Substitutions in a minibinder against the ATP-PPase domain of GMP synthase

Target, the ATP-PPase domain of glutamine-hydrolyzing GMP synthase from Bacillus thuringiensis subsp. konkukian: WNMENFIEVELEKIRETVGDKKVLCALSGGVDSSVVAVLIHKAIGDQLTCIFVDHGLLRKGEAEGVMKTFSEGFHMNVIKVDAKERFMNKLKGVEDPEQKRKIIGNEFIYVFDDEASKLEGMDFLAQGTLYTDIVESGTATAQTIKSHHNVGGLPEDMQFKLIEPLNTLFKDEVRVLGSELGIPDEIVWR

Starting binder, 65 residues: MNLSKEERKKLKDEFFDELYDNKKYHTRKGFLKLLAIFAKKYGLTKKEAFKVFIINYIVFFIYLR

Predicted complex (target, then binder):
Amino acid sequence: WNMENFIEVELEKIRETVGDKKVLCALSGGVDSSVVAVLIHKAIGDQLTCIFVDHGLLRKGEAEGVMKTFSEGFHMNVIKVDAKERFMNKLKGVEDPEQKRKIIGNEFIYVFDDEASKLEGMDFLAQGTLYTDIVESGTATAQTIKSHHNVGGLPEDMQFKLIEPLNTLFKDEVRVLGSELGIPDEIVWR
Amino acid sequence: MNLSKEERKKLKDEFFDELYDNKKYHTRKGFLKLLAIFAKKYGLTKKEAFKVFIINYIVFFIYLR
């Protein structure tokens, strides 16, 4: 397996799938979202828009680092959503860690949904789905997995436009790809 | 589909609660099963339901996984 050949093949596939249309991607600062965003940007440039939600729960300077890396460094179109007050208000007085995680997750959905609704003309949603997200966990060997042609396939009658360029990769392969694409080690190896 | 803003919010909250609380839905296959359950419950086609819940799919697998 050659990473340079994988990149060339995936760029061509992305361009053929997207054509002249537009793609939306969530950018979390994690490795999977970062790799998928950079890969798609390399294929289609300004046809990609990323949404980064600054919820105020990141370490000091981390939100600025995301913008510096992806907006300034890779010249990507990144919309930063300042949601610090929204999340703070929702978490006020909440002490149970599990309830906090649930509130955070639910509020992420509303923030992202609100911003996505402002972006008319988006034809595709990009997702950093890995091979392990599709297959049944804990029972498969690499050989058994590769023998199943349509692993975790979506129903034929679904007519949504989802792009999942990483869905044949394991996590360690995503990290190697991220390094090859020039993503900083602090994101790739977090 | 002619859901009000409040009805859509209630629908999304119910879907998130069920998704978050039940690990069996924390795979692509599991997500699609839950989506089908909610599509039937609210009289939506699979396509309509996916449009309503696509953001839940993205956020769950990116931020909560």

The binder's first helix lies along the target helix spanning Glu98 to Asp114. Its third helix covers a hydrophobic patch formed by target Phe108, Ile109, Phe112 and Leu125, and its second reaches the target loops around Ile134 and Leu154. Each trial modifies the best design so far, called the reference. All structures and changes in binding are computational predictions, and none has been checked by experiment.

1. With isoleucine in place of Phe16, histidine in place of Lys29 and tyrosine in place of Leu32, predicted binding is reduced. In the reference, binder Phe16 covers target Gly105 and Ile109, Leu32 meets target Leu154 and Met158, and Lys29 only grazes the target. The variant cannot be placed reliably, so the cause is uncertain.

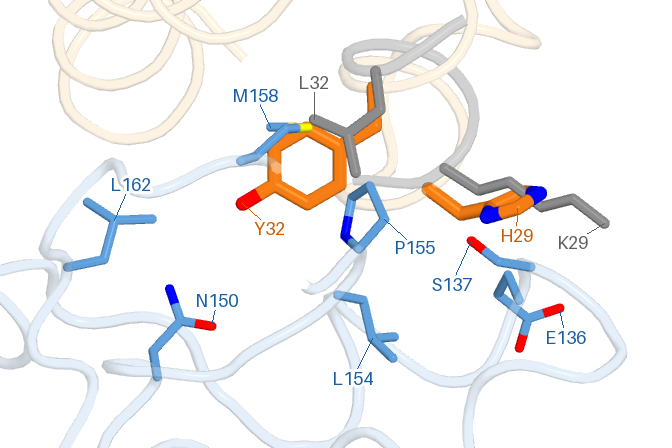
Tyrosine in place of Leu32 and histidine in place of Lys29 near target Glu136, Leu154 and Met158, with old side chains gray, new ones orange and target residues blue. Throughout, dashed lines are the polar contacts of just the one model drawn; the text counts only contacts that most of the models share.

2. Tryptophan in place of Asp13, glutamate in place of Tyr20 and tyrosine in place of Phe50 leave predicted binding unchanged. Binder position 13 trades hydrogen bonds to target Asn106 and Tyr110 for packing, while position 20 trades its hydrogen bonds and some packing for a salt bridge to target Arg101. Binder Tyr50 adds a hydrogen bond to the backbone of target Phe160. Gains and losses may cancel, and the reference stays.

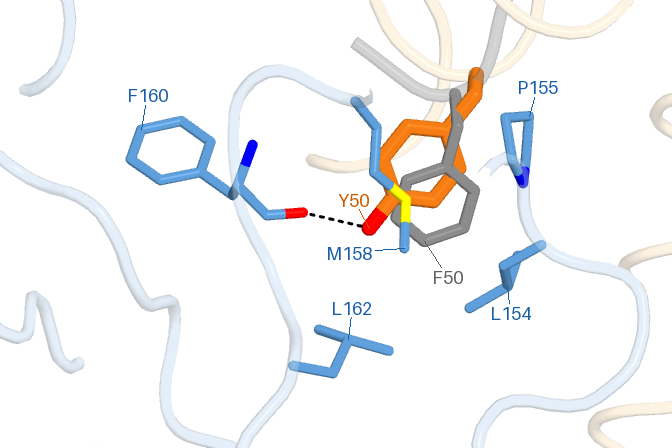
Tyrosine in place of Phe50, beside target Leu154, Met158 and Phe160.

3. With leucine in place of Asp13, tryptophan in place of Tyr20 and lysine in place of Ile58, the modelled interaction gets much weaker. No dependable complex emerges. Binder Ile58 normally rests against target Phe112 and Leu125, so burying a charge there is a plausible cause, though the other substitutions may contribute.

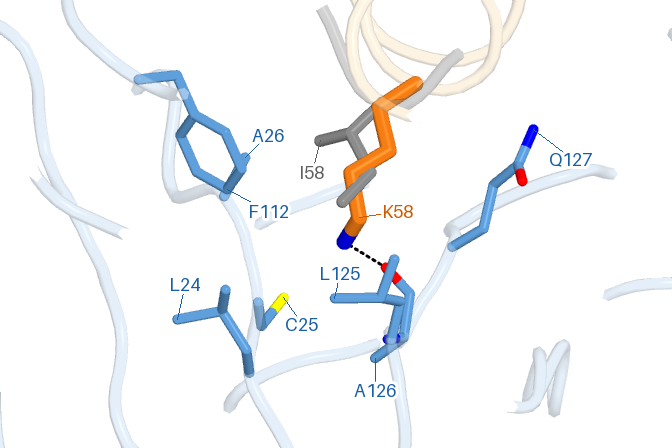
Lysine in place of Ile58, near target Phe112 and Leu125.

4. Leucine in place of Arg28, glutamate in place of Lys46 and tyrosine in place of Phe50 give essentially unchanged predicted binding. Binder position 28 exchanges a salt bridge with target Glu164 for nonpolar contact with target Val151 and Leu162. Binder Tyr50 again bonds to the target backbone, and Glu46 finds no lasting partner. Nothing is kept.

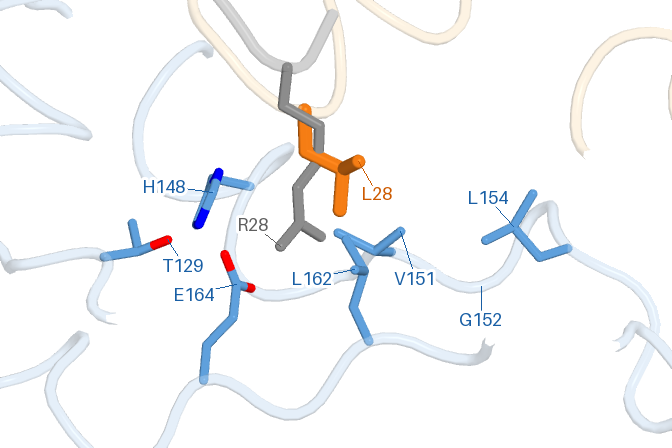
Leucine in place of Arg28, among target Val151, Leu162 and Glu164.

5. With arginine in place of Lys9, glutamate in place of Lys29 and tyrosine in place of Phe50, predicted binding is improved. On the first helix, Arg9 forms a salt bridge with target Asp114, despite approaching the like charge of target Arg86. Binder Glu29 pairs backbone to backbone with target Ile134, and Tyr50 bonds to the backbone of target Phe160. No single contribution is isolated, and all three enter the reference.

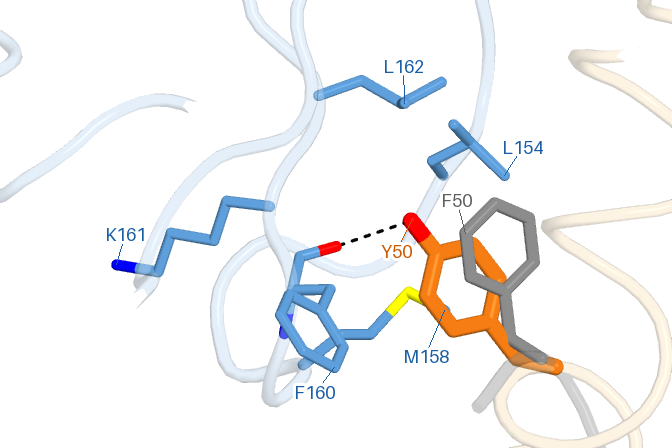
Tyrosine in place of Phe50, with target Leu154, Met158 and Phe160.

6. Tryptophan in place of Phe16 makes the modelled interaction stronger. The larger ring keeps contact with target Gly105, Asn106 and Ile109 and adds a hydrogen bond to the backbone of target Lys102. Glycine probably leaves room for a broad ring against the helix, and the indole supplies a donor that phenylalanine lacks. This substitution earns the credit alone and is carried forward.

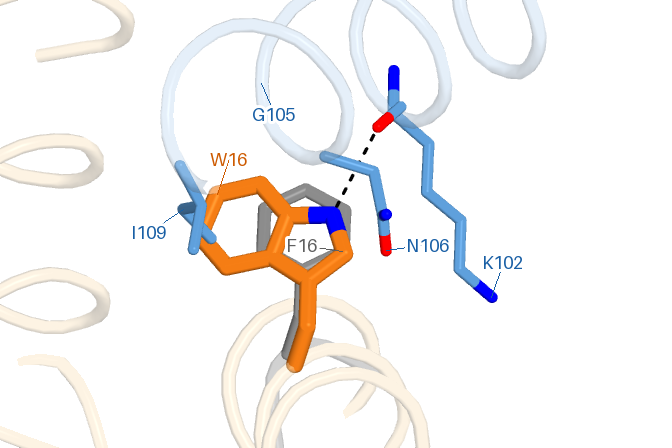
Tryptophan in place of Phe16, against target Lys102, Gly105, Asn106 and Ile109.

7. With serine in place of Asp17, predicted binding is unchanged. A salt bridge to target Lys102 becomes a hydrogen bond, suggesting that a neutral polar group suffices here. The reference retains aspartate.

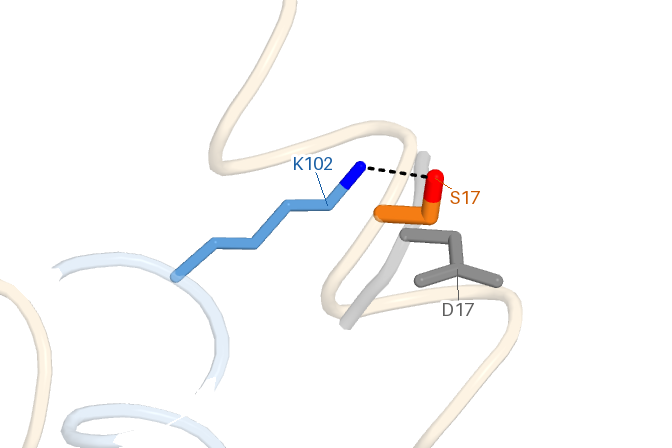
Serine in place of Asp17, beside target Lys102.

8. Leucine in place of Arg28 and threonine in place of Ile62 improve predicted binding. Binder Leu28 gives up the salt bridge to target Glu164 but touches target Ile134 and Val151, and its backbone bonds to that of target Asp133. Where isoleucine made only glancing contact, binder Thr62 meets target Ala26 and hydrogen-bonds to Gln127, as suits a small, partly polar side chain. Both are kept, with their separate contributions unresolved.

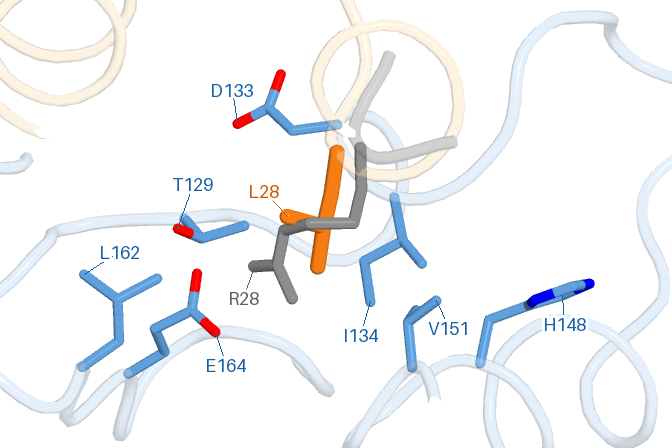
Leucine in place of Arg28, near target Asp133, Ile134 and Val151.

9. With glutamine in place of Lys12, phenylalanine in place of Leu64 and lysine in place of Arg65, the modelled interaction gets stronger. Binder Phe64 settles among target Arg101, Ile104, Gly105 and Phe108, where leucine offered only a backbone hydrogen bond. Binder Gln12 turns a salt bridge with target Asp113 into a hydrogen bond and touches target Ile109, while Lys65 preserves the bridge to target Asp133. The aromatic packing is a likely but unproven explanation. All three join the reference.

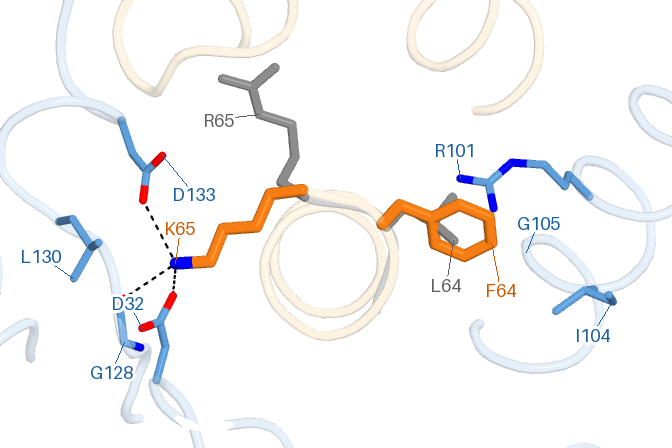
Phenylalanine in place of Leu64 and lysine in place of Arg65, with target Arg101, Ile104, Gly105 and Asp133.

10. Lysine in place of Glu29 leaves predicted binding unchanged. The backbone bond to target Ile134 and the contact with target Val135 both survive the charge reversal. Side-chain charge seems to matter little here, which argues against it as the source of the gain in trial 5. Glutamate stays.

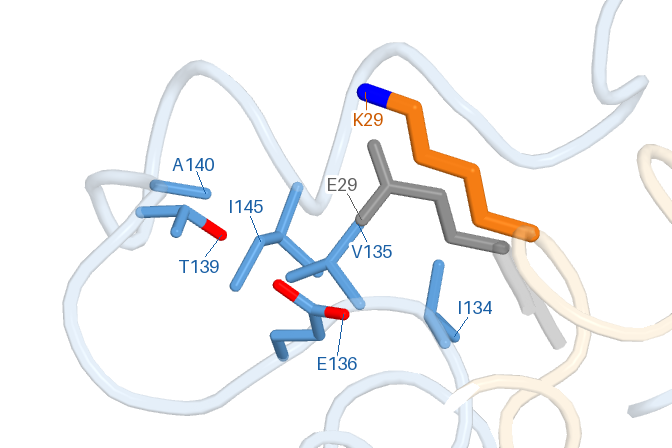
Lysine in place of Glu29, alongside target Ile134, Val135 and Glu136.

11. Tryptophan in place of Asp21, leucine in place of Tyr50 and histidine in place of Tyr57 reduce predicted binding. The binder's third helix loses hydrogen bonds from position 50 to the target Phe160 backbone and from position 57 to target Thr129 and Glu164. Leucine has no hydroxyl, and histidine may be too short. Binder Trp21 also exchanges a salt bridge to target Lys102 for packing, so the cost cannot be assigned to one site.

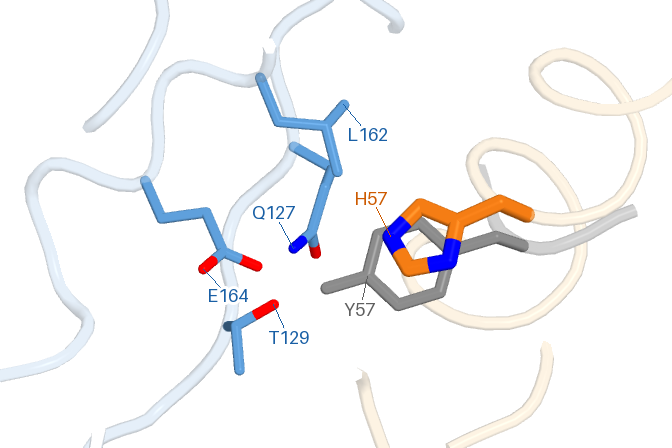
Histidine in place of Tyr57, near target Gln127, Thr129, Leu162 and Glu164.

12. With valine in place of Asp13, serine in place of Phe61 and aspartate in place of Phe64, the modelled interaction gets weaker. Binder Asp64 keeps none of the ring's contacts, consistent with a carboxylate being ill suited to target Ile104 and Phe108. Binder Val13 loses the hydrogen bond to target Tyr110, and position 61 shifts from target Asp133 to Gln127; either may add to the loss.

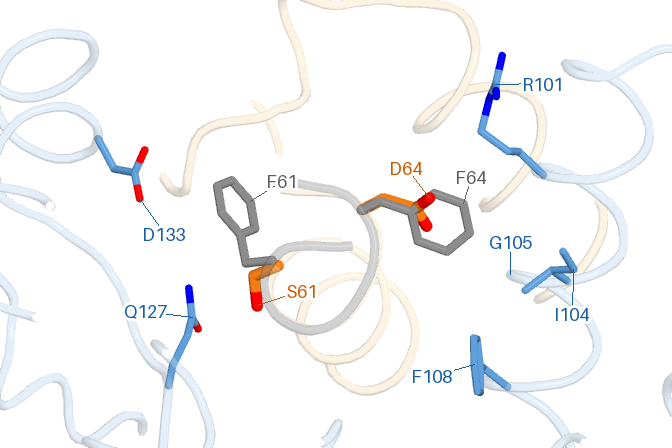
Aspartate in place of Phe64 and serine in place of Phe61, with target Ile104, Phe108, Gln127 and Asp133.

13. Serine in place of Trp16, leucine in place of Asn56 and tryptophan in place of Tyr63 sharply reduce predicted binding. Binder Ser16 bonds to target Asn106 but loses the ring's packing and backbone bond, and binder Tyr20 loses its hydrogen bonds too. Binder Leu56 still meets target Ile109, while Trp63 touches more of the target, possibly crowding it. Given trial 6, removing the indole at position 16 probably explains part of the drop.

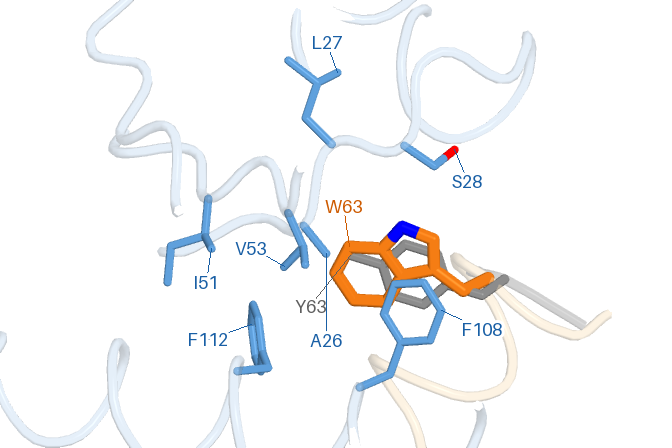
Tryptophan in place of Tyr63, among target Ala26, Val53, Phe108 and Phe112.

14. With glutamine in place of His26 and serine in place of Thr27, predicted binding is unchanged. In this binder loop, position 26 has no lasting partner either way, and Ser27 loosens the contact with target Asp133 and Val135. New contacts between binder Glu29 and target His148 may compensate. Neither substitution is kept.

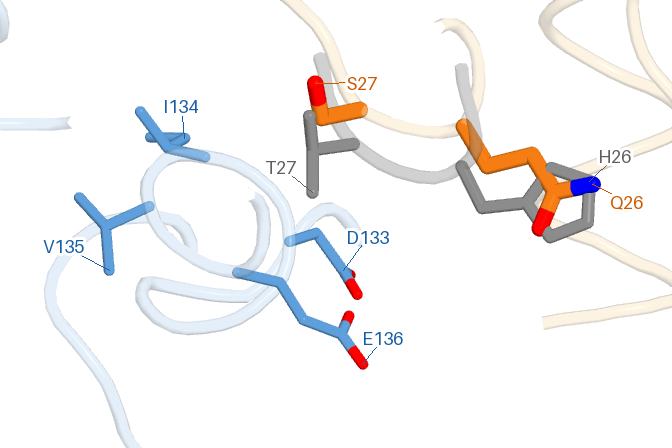
Serine in place of Thr27 and glutamine in place of His26, near target Asp133, Ile134 and Val135.

15. Methionine in place of Phe61 and isoleucine in place of Thr62 leave the modelled interaction about as strong as before. Binder Ile62 still touches target Ala26 but cannot hydrogen-bond to target Gln127, which binder Met61 now contacts. That bond appears either dispensable or offset by the new packing. The reference stands.

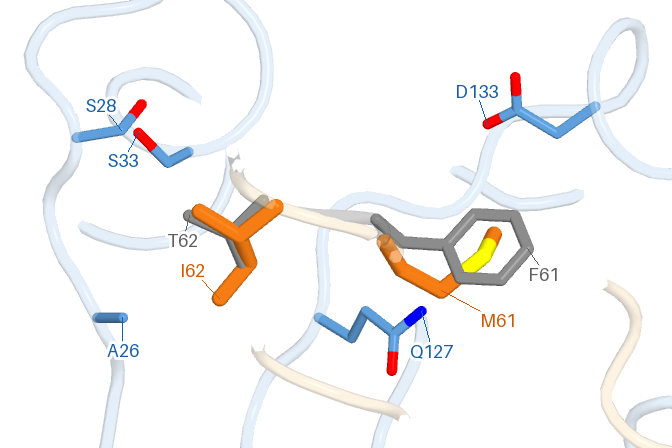
Isoleucine in place of Thr62 and methionine in place of Phe61, with target Ala26, Gln127 and Asp133.

16. With glutamate in place of Asp21 and asparagine in place of both Thr27 and Glu29, predicted binding is unchanged. Binder Glu21 loses the salt bridge to target Lys102 and approaches the like charge of target Glu98. Binder Asn27 bonds to target Ser137 and Thr139, and Asn29 meets target Ser147, suggesting that these target loops allow alternative arrangements. None is adopted.

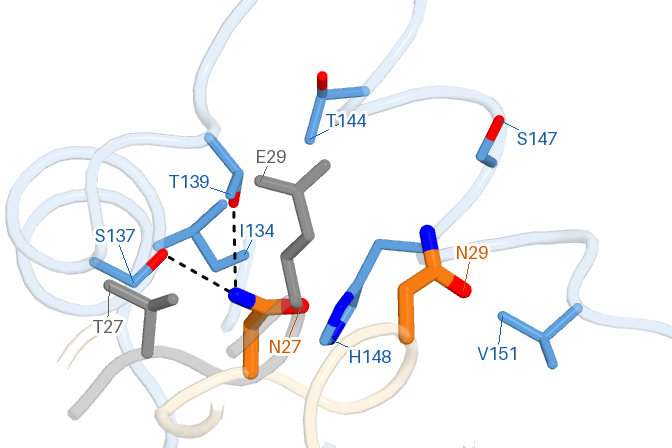
Asparagine in place of both Thr27 and Glu29, near target Ser137, Thr139 and Ser147.

17. With tyrosine in place of Arg8 and alanine in place of Lys47, the modelled interaction gets much weaker. Salt bridges from binder Arg8 and Lys5 to target Asp113 and Asp114 disappear. Binder Tyr8 now lies by target Val151 and Leu154, and Ala47 by target Ser147 and His149, indicating a different docking arrangement. Losing the charge pairing may release the first helix, although the substitutions are not tested separately.

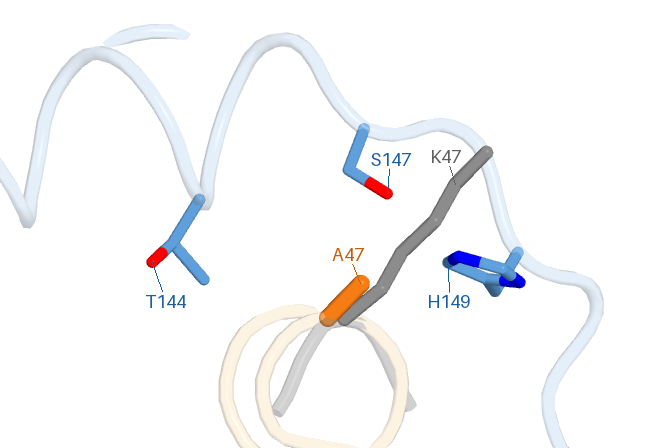
Alanine in place of Lys47 near target Thr144, Ser147 and His149, with the old binder laid onto the new pose.

The best design is the reference set in trial 9, which combines the substitutions of trials 5, 6, 8 and 9. Its complex is modelled with confidence, and its predicted binding is greatly improved over the start.

Final binder: MNLSKEERRKLQDEFWDELYDNKKYHTLEGFLKLLAIFAKKYGLTKKEAYKVFIINYIVFFTYFK

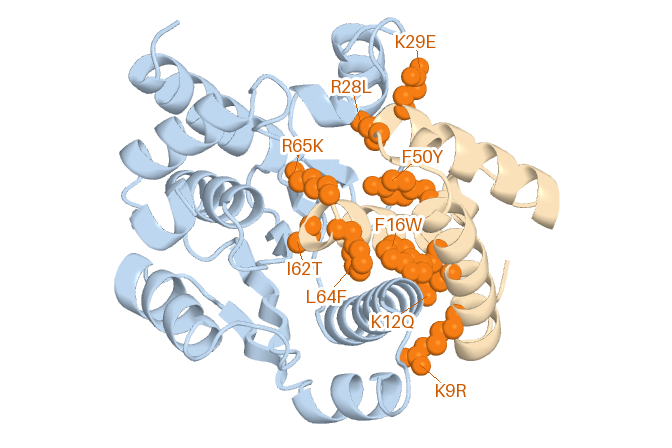
The whole final complex, with the target pale blue, the binder pale orange and side chains that differ from the start as orange spheres.

Along the target helix, the predictions favor aromatic side chains around target Gly105. Tryptophan at binder position 16, which both packs and donates a hydrogen bond, has the clearest support; phenylalanine at 64 is supported only by combined substitutions. Binder Tyr20 holds one end of that helix, and positive side chains at 5, 8 and 9 pair with target Asp113 and Asp114 at the other.

On the binder's third helix, the favored designs keep aliphatic residues at 54, 55, 58 and 59 over the hydrophobic patch, with hydrogen-bonding tyrosines at 50 and 57. Leucine at 28 and threonine at 62 are favored as a pair. Binder positions 17, 26, 27 and 29 appear to accept various polar residues.

The predictions argue, from combined substitutions, against a charge at binder position 58 or 64, a small residue at 16, removal of the tyrosines at 50 and 57, and loss of the positive charge at 8.